The target was DgyrCDS7877, a protein from Dimorphilus gyrociliatus, and the sequence used may represent a single domain.

Target sequence: MEIFAQNSFINDSYIISLVLFNNVSNSSEIRNMAIKREINATLLKPQAIVDSFQVLLAANKALSNYLGKTMYTKSLHSEIIFSLSASRSITESFKNFGVENDANSILIVEISEKDKSSIDEICSRVRGDPVKVDSIGTFTNIPVIKQLYKIDESELAHSNLNDVVYSRMAAKEFVNY

Starting minibinder, 63 residues: MSISKELRKKAKKYVKAKIKAAKELKEDINEGIIKPKNKKEAKEYLEKKIKQYEKLLEYLEKQ

The target site ran from a strand (Ala5 to Asn7) and a loop (Phe9, Ile10), across a helical surface bearing Phe53 and Leu57, to Ala170, Glu173, Phe174 and Tyr177 at the C-terminal end. The binder laid its N-terminal tail against the strand and covered the rest mainly with two helices. Nothing here was measured: every structure was computed, and every statement about binding was inferred from those models. Each mutant was compared with the parent sequence, meaning the best design at that point.

## Mutant 1: L60E

Binder Leu60, near the end of helix 2, rested against target Phe9. With glutamate there, the design was predicted to bind worse, and the mutation was dropped. Glu60 found no lasting partner, and binder Leu56 and Tyr59 both lost their packing on target Ile10. New salt bridges from helix 1 apparently could not make up for disturbing this hydrophobic cluster.

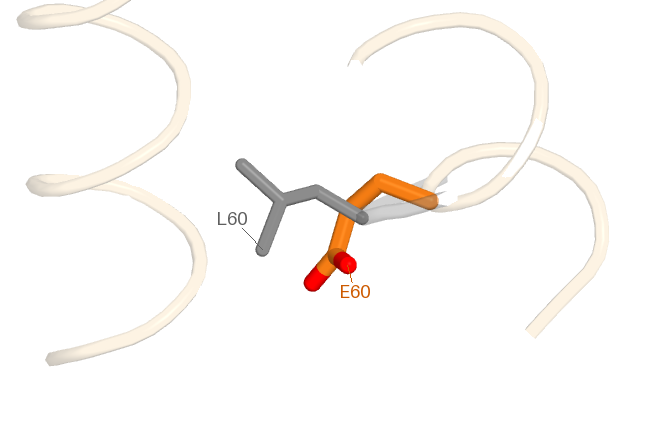
L60E with the old binder laid onto the new pose, the old side chain gray and the new one orange; target residues, blue in close-ups, are too distant to be drawn here. Throughout, dashed lines are the polar contacts of just the one model drawn; some don't hold up in repeat predictions, and the text doesn't count them.

## Mutant 2: S2P

Ser2, in the binder's tail, hydrogen-bonded through its backbone to target Gln6. Proline was expected to enhance affinity, and S2P entered the parent sequence. The same hydrogen bond remained, so the contacts did not explain the gain. Proline restricts backbone motion and may have held the tail in a shape suited to the strand.

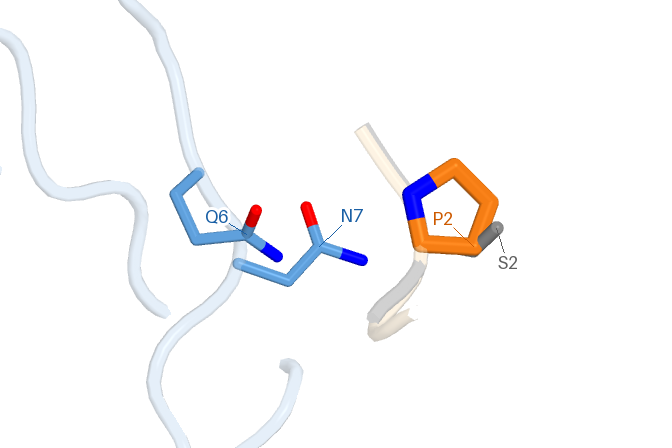
S2P beside target Gln6 and Asn7.

## Mutant 3: L46K

Leu46, in binder helix 2, lay against target Phe174. Predicted binding was reduced with lysine, so leucine stayed. Lys46 made no consistent contact with the target, although binder Tyr45 now touched Phe174. The aromatic ring was probably better served by a branched hydrocarbon than by a flexible, charged chain.

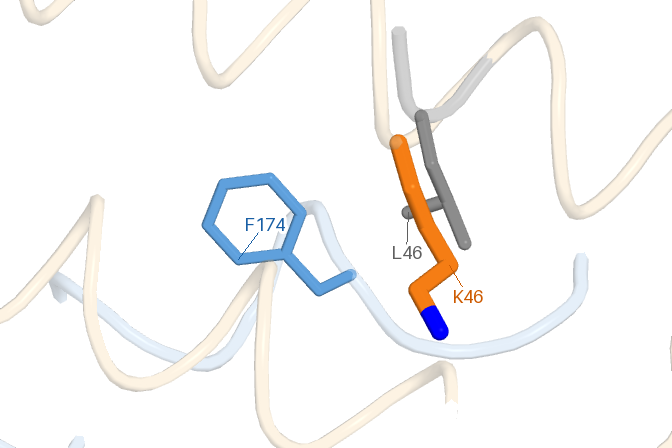
L46K with target Phe174.

## Mutant 4: K10R

Lys10, in binder helix 1, leaned on target Phe53. Arginine left predicted binding essentially unchanged and was not adopted. Arg10 kept that contact while adding a salt bridge to target Asp51 and a hydrogen bond to Tyr166. These polar bonds may only have repaid the cost of displacing water and ordering a long side chain.

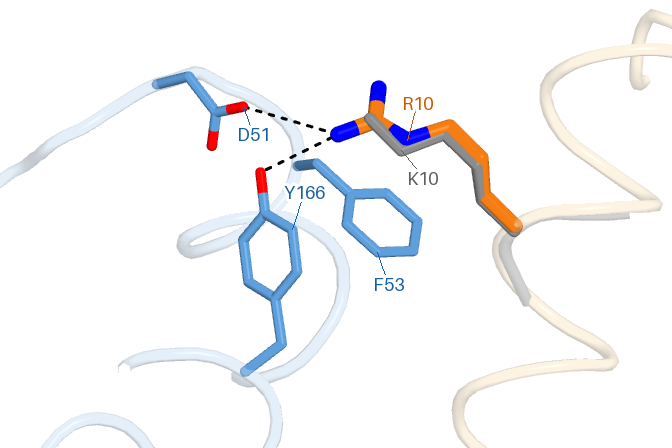
K10R with target Asp51, Phe53 and Tyr166.

## Mutant 5: K10F

The same lysine, next to target Phe53, was changed to phenylalanine. This mutant was expected to be a much weaker binder and was discarded. Phe10 packed against target Phe53, Leu57 and Tyr166, but the tail's contacts shifted, with binder Met1 and Pro2 losing their backbone hydrogen bonds to target Gln6. The rigid ring may have altered how the binder sat, while also removing a positive charge near target Asp51.

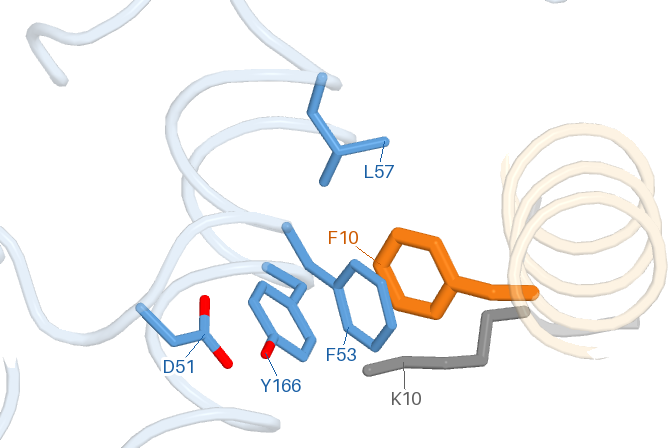
K10F with target Asp51, Phe53, Leu57 and Tyr166.

## Mutant 6: M1S and Y45D

In the parent sequence, the backbone of Met1 hydrogen-bonded to target Ala5, Gln6 and Asn7, while Tyr45 in helix 2 only grazed target Glu173. The double mutant was predicted to bind better, and both mutations were carried forward.

Ser1 preserved the strand pairing and added a hydrogen bond to the Ala5 backbone. Asp45 packed against and hydrogen-bonded to target Tyr177, which also gained contacts from binder Leu46 and Lys49. Either end of the interface could have supplied the benefit, since neither mutation was made alone.

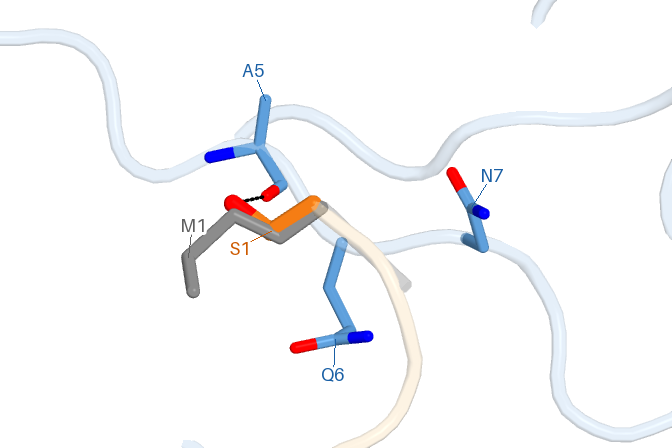
M1S alongside target Ala5, Gln6 and Asn7.

## Mutant 7: P2T and L56W

Binder Pro2 made a backbone hydrogen bond to target Gln6, and Leu56 in helix 2 touched target Ile10. The pair of mutations was expected neither to help nor to hurt, and the parent sequence stood. Thr2 kept the bond, while Trp56 reached target Phe9, Ile10, Asn60 and Lys61 and hydrogen-bonded to the Phe9 backbone. Losses elsewhere may have offset this, as binder Ser1 gave up its backbone pairing with Ala5 and Asp45 its packing on Tyr177.

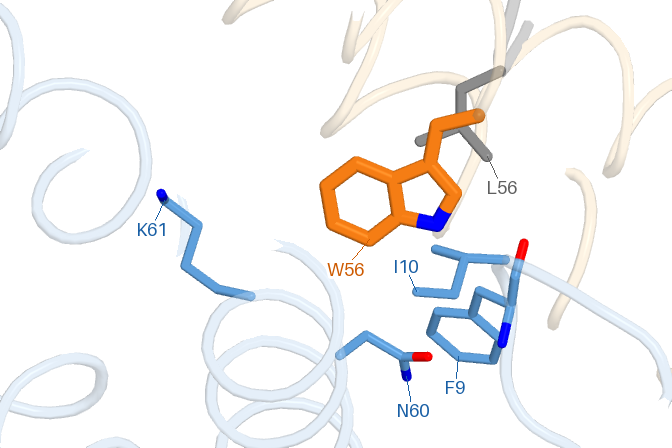
L56W among target Phe9, Ile10, Asn60 and Lys61.

## Mutant 8: K10M

Binder Lys10, still against target Phe53, was replaced by the similarly shaped but uncharged methionine. The mutation was expected to reduce affinity and was rejected. Met10 touched target Phe53 and Tyr166, yet the tail lost backbone bonds to Ala5 and Gln6. Both hydrophobic replacements had fared badly where arginine was tolerated, suggesting that positive charge mattered more here than extra packing.

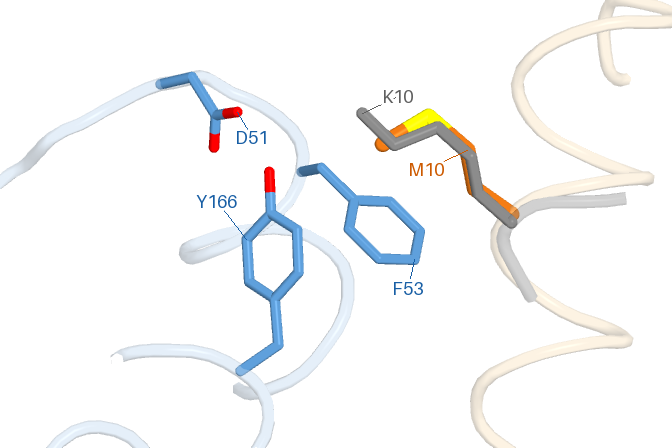
K10M with target Asp51, Phe53 and Tyr166.

## Mutant 9: P36N

Pro36, in the loop between the binder's helices, made only glancing contact with target Tyr177. Predicted binding was about the same with asparagine, and proline was retained. Asn36 was equally peripheral, though binder Ile29 now touched Tyr177. The position probably contributed little to the interface.

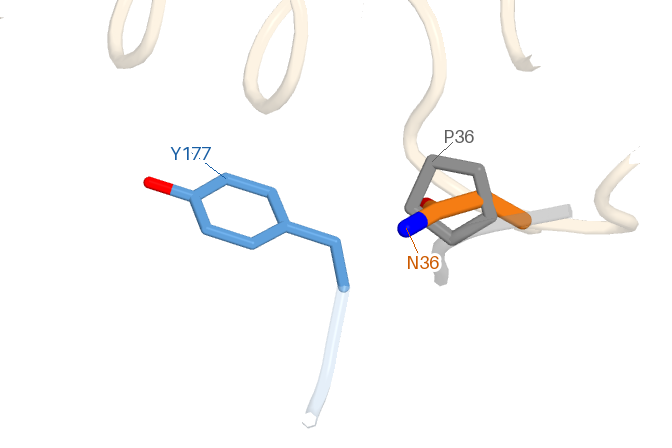
P36N near target Tyr177.

## Mutant 10: P2Y and A11I

Binder Pro2 bonded through its backbone to target Gln6, and Ala11 in helix 1 sat against target Phe9. Together the mutations made no appreciable difference to predicted affinity, and neither was kept. Tyr2 maintained the backbone bond, and Ile11 reached target Phe53 as well as Phe9. However, binder Leu7 lost target Leu56, Tyr59 lost Ile10, and Ser1 lost its backbone pairing with Ala5, so contacts seemed to have been traded rather than gained.

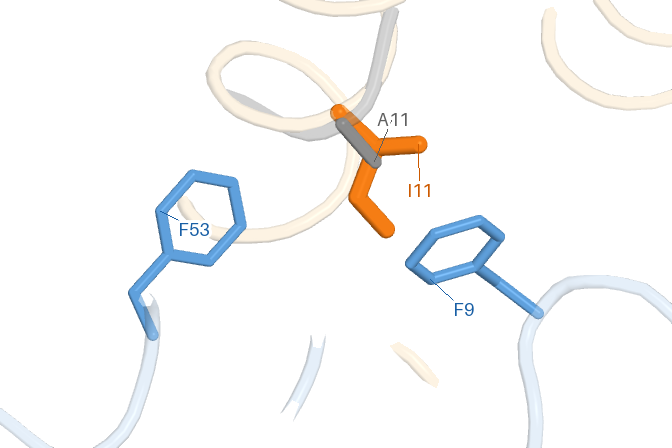
A11I with target Phe9 and Phe53.

## Mutant 11: Y14E and Y53F

Tyr14 in binder helix 1 covered target Leu57 and Ala170, while Tyr53 in helix 2 touched and hydrogen-bonded to target Glu173. The mutant was predicted to bind about as well as the parent sequence, which remained in place. Glu14 lay against target Phe53, Leu57 and Tyr166. The binder's new Phe53, lacking a hydroxyl, packed on target Phe174 instead of Glu173, and the tail's contacts rearranged. Neither tyrosine appeared indispensable, though one mutation could have masked the other.

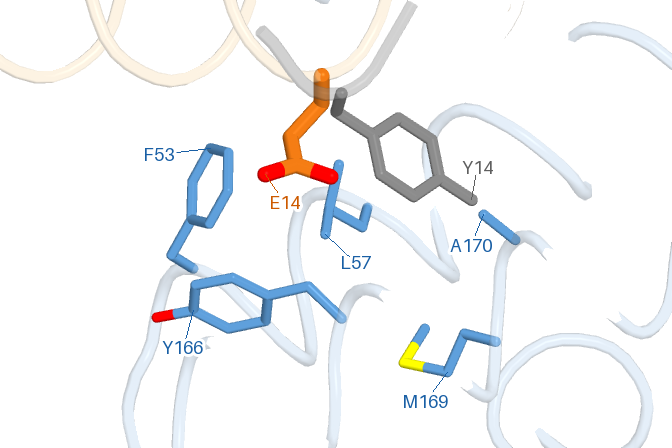
Y14E with target Phe53, Leu57, Tyr166, Met169 and Ala170.

## Mutant 12: A21L

Ala21, in binder helix 1, touched only target Phe174. Leucine improved predicted binding and became part of the parent sequence. Leu21 kept that contact and extended over target Ala170 and Ala171, while binder Tyr14 picked up target Tyr166. The small alanines probably left a nonpolar hollow that leucine could fill.

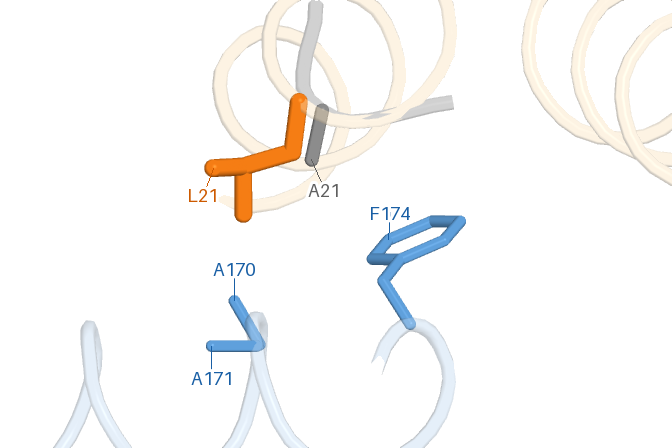
A21L with target Ala170, Ala171 and Phe174.

## Mutant 13: Y59K

Tyr59, late in binder helix 2, packed against target Phe9 and Ile10 and hydrogen-bonded to the Asp12 backbone. The lysine mutant was expected to be a comparable binder and was set aside. Lys59 formed a salt bridge with Asp12 and a hydrogen bond to the Phe9 backbone, while binder Leu60 came away from Phe9. The polar gains seemed roughly to balance the lost packing.

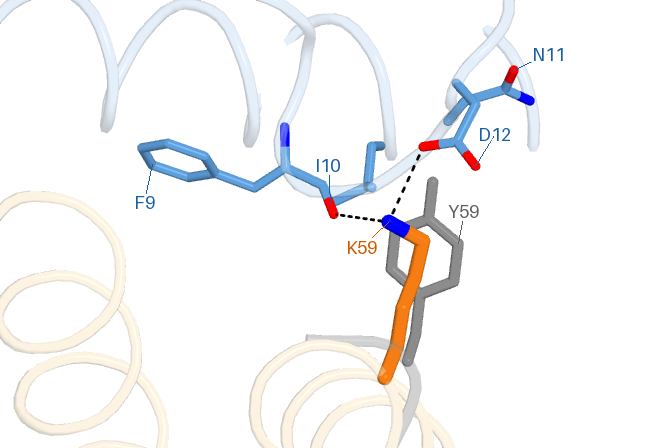
Y59K beside target Phe9, Ile10, Asn11 and Asp12.

## Mutant 14: S4P

Ser4, in the binder's tail, had no persistent partner on the target. With proline, predicted binding was much the same, so serine stayed. Pro4 merely brushed target Gln6, and binder Ser1 exchanged a backbone bond with Ala5 for one with Asn7. Any stiffening of the tail at this position apparently offered little.

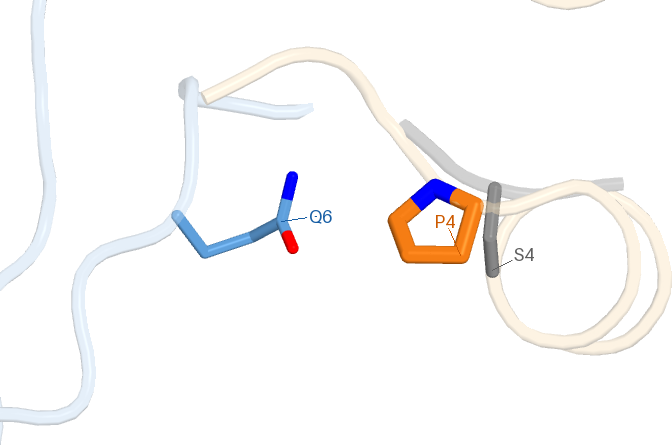
S4P near target Gln6.

## Mutant 15: D45E

Asp45, in binder helix 2, both packed against target Tyr177 and hydrogen-bonded to it. Lengthening it to glutamate had no clear effect on predicted affinity, and the mutation was not retained. Glu45 reproduced both interactions, suggesting that the target's terminal tyrosine could accommodate either reach.

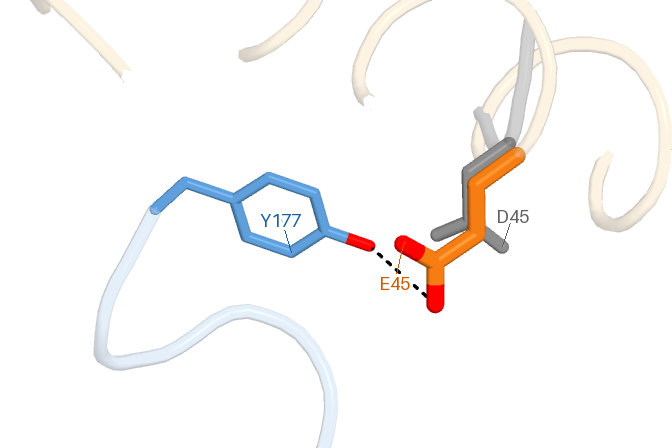
D45E with target Tyr177.

## Mutant 16: D45S

The same aspartate, partnered with target Tyr177, was shortened to serine. Predicted binding was again about level, and aspartate stayed. Ser45 kept the hydrogen bond without the packing. Negative charge therefore seemed unnecessary here, as what aspartate, glutamate and serine shared was the hydrogen bond.

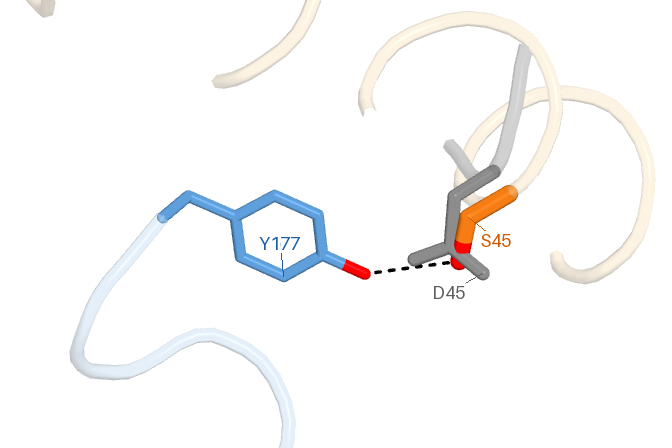
D45S with target Tyr177.

## The resulting design

The best design was mutant 12, which carried M1S, S2P, A21L and Y45D. It was predicted to bind far better than the starting minibinder, and its interface was modelled with confidence.

Final sequence: SPISKELRKKAKKYVKAKIKLAKELKEDINEGIIKPKNKKEAKEDLEKKIKQYEKLLEYLEKQ

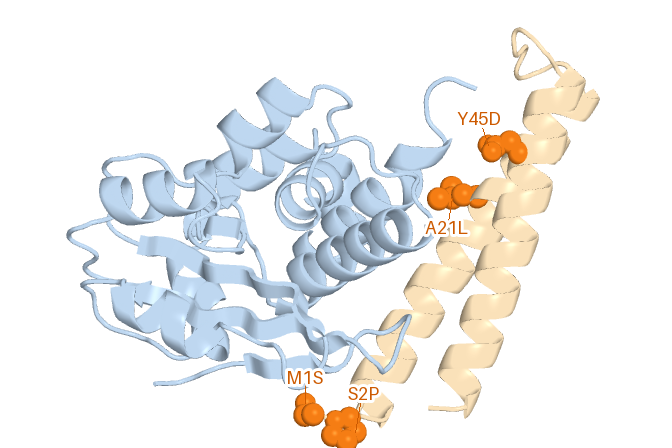
The final complex, with the target pale blue, the binder pale orange and side chains that differ from the start shown as orange spheres.

The predictions favored hydrophobic cover at both ends of the site. Binder Leu21, Leu25 and Leu46 gathered around target Phe174, with leucine preferred to alanine at position 21. Binder Ile3, Leu7, Ala11 and Leu60 surrounded target Phe9. Charged replacements at 46 and 60 were expected to hurt, although position 59 accepted a lysine that found polar partners.

The favored binder also paired its tail with the target strand, carrying proline at position 2, and offered target Tyr177 a hydrogen-bonding side chain at 45, a feature that arrived together with Ser1. At binder position 10, the models preferred lysine or arginine. Hydrophobic residues there were best avoided, since their extra packing came with lost tail hydrogen bonds and weaker predicted binding.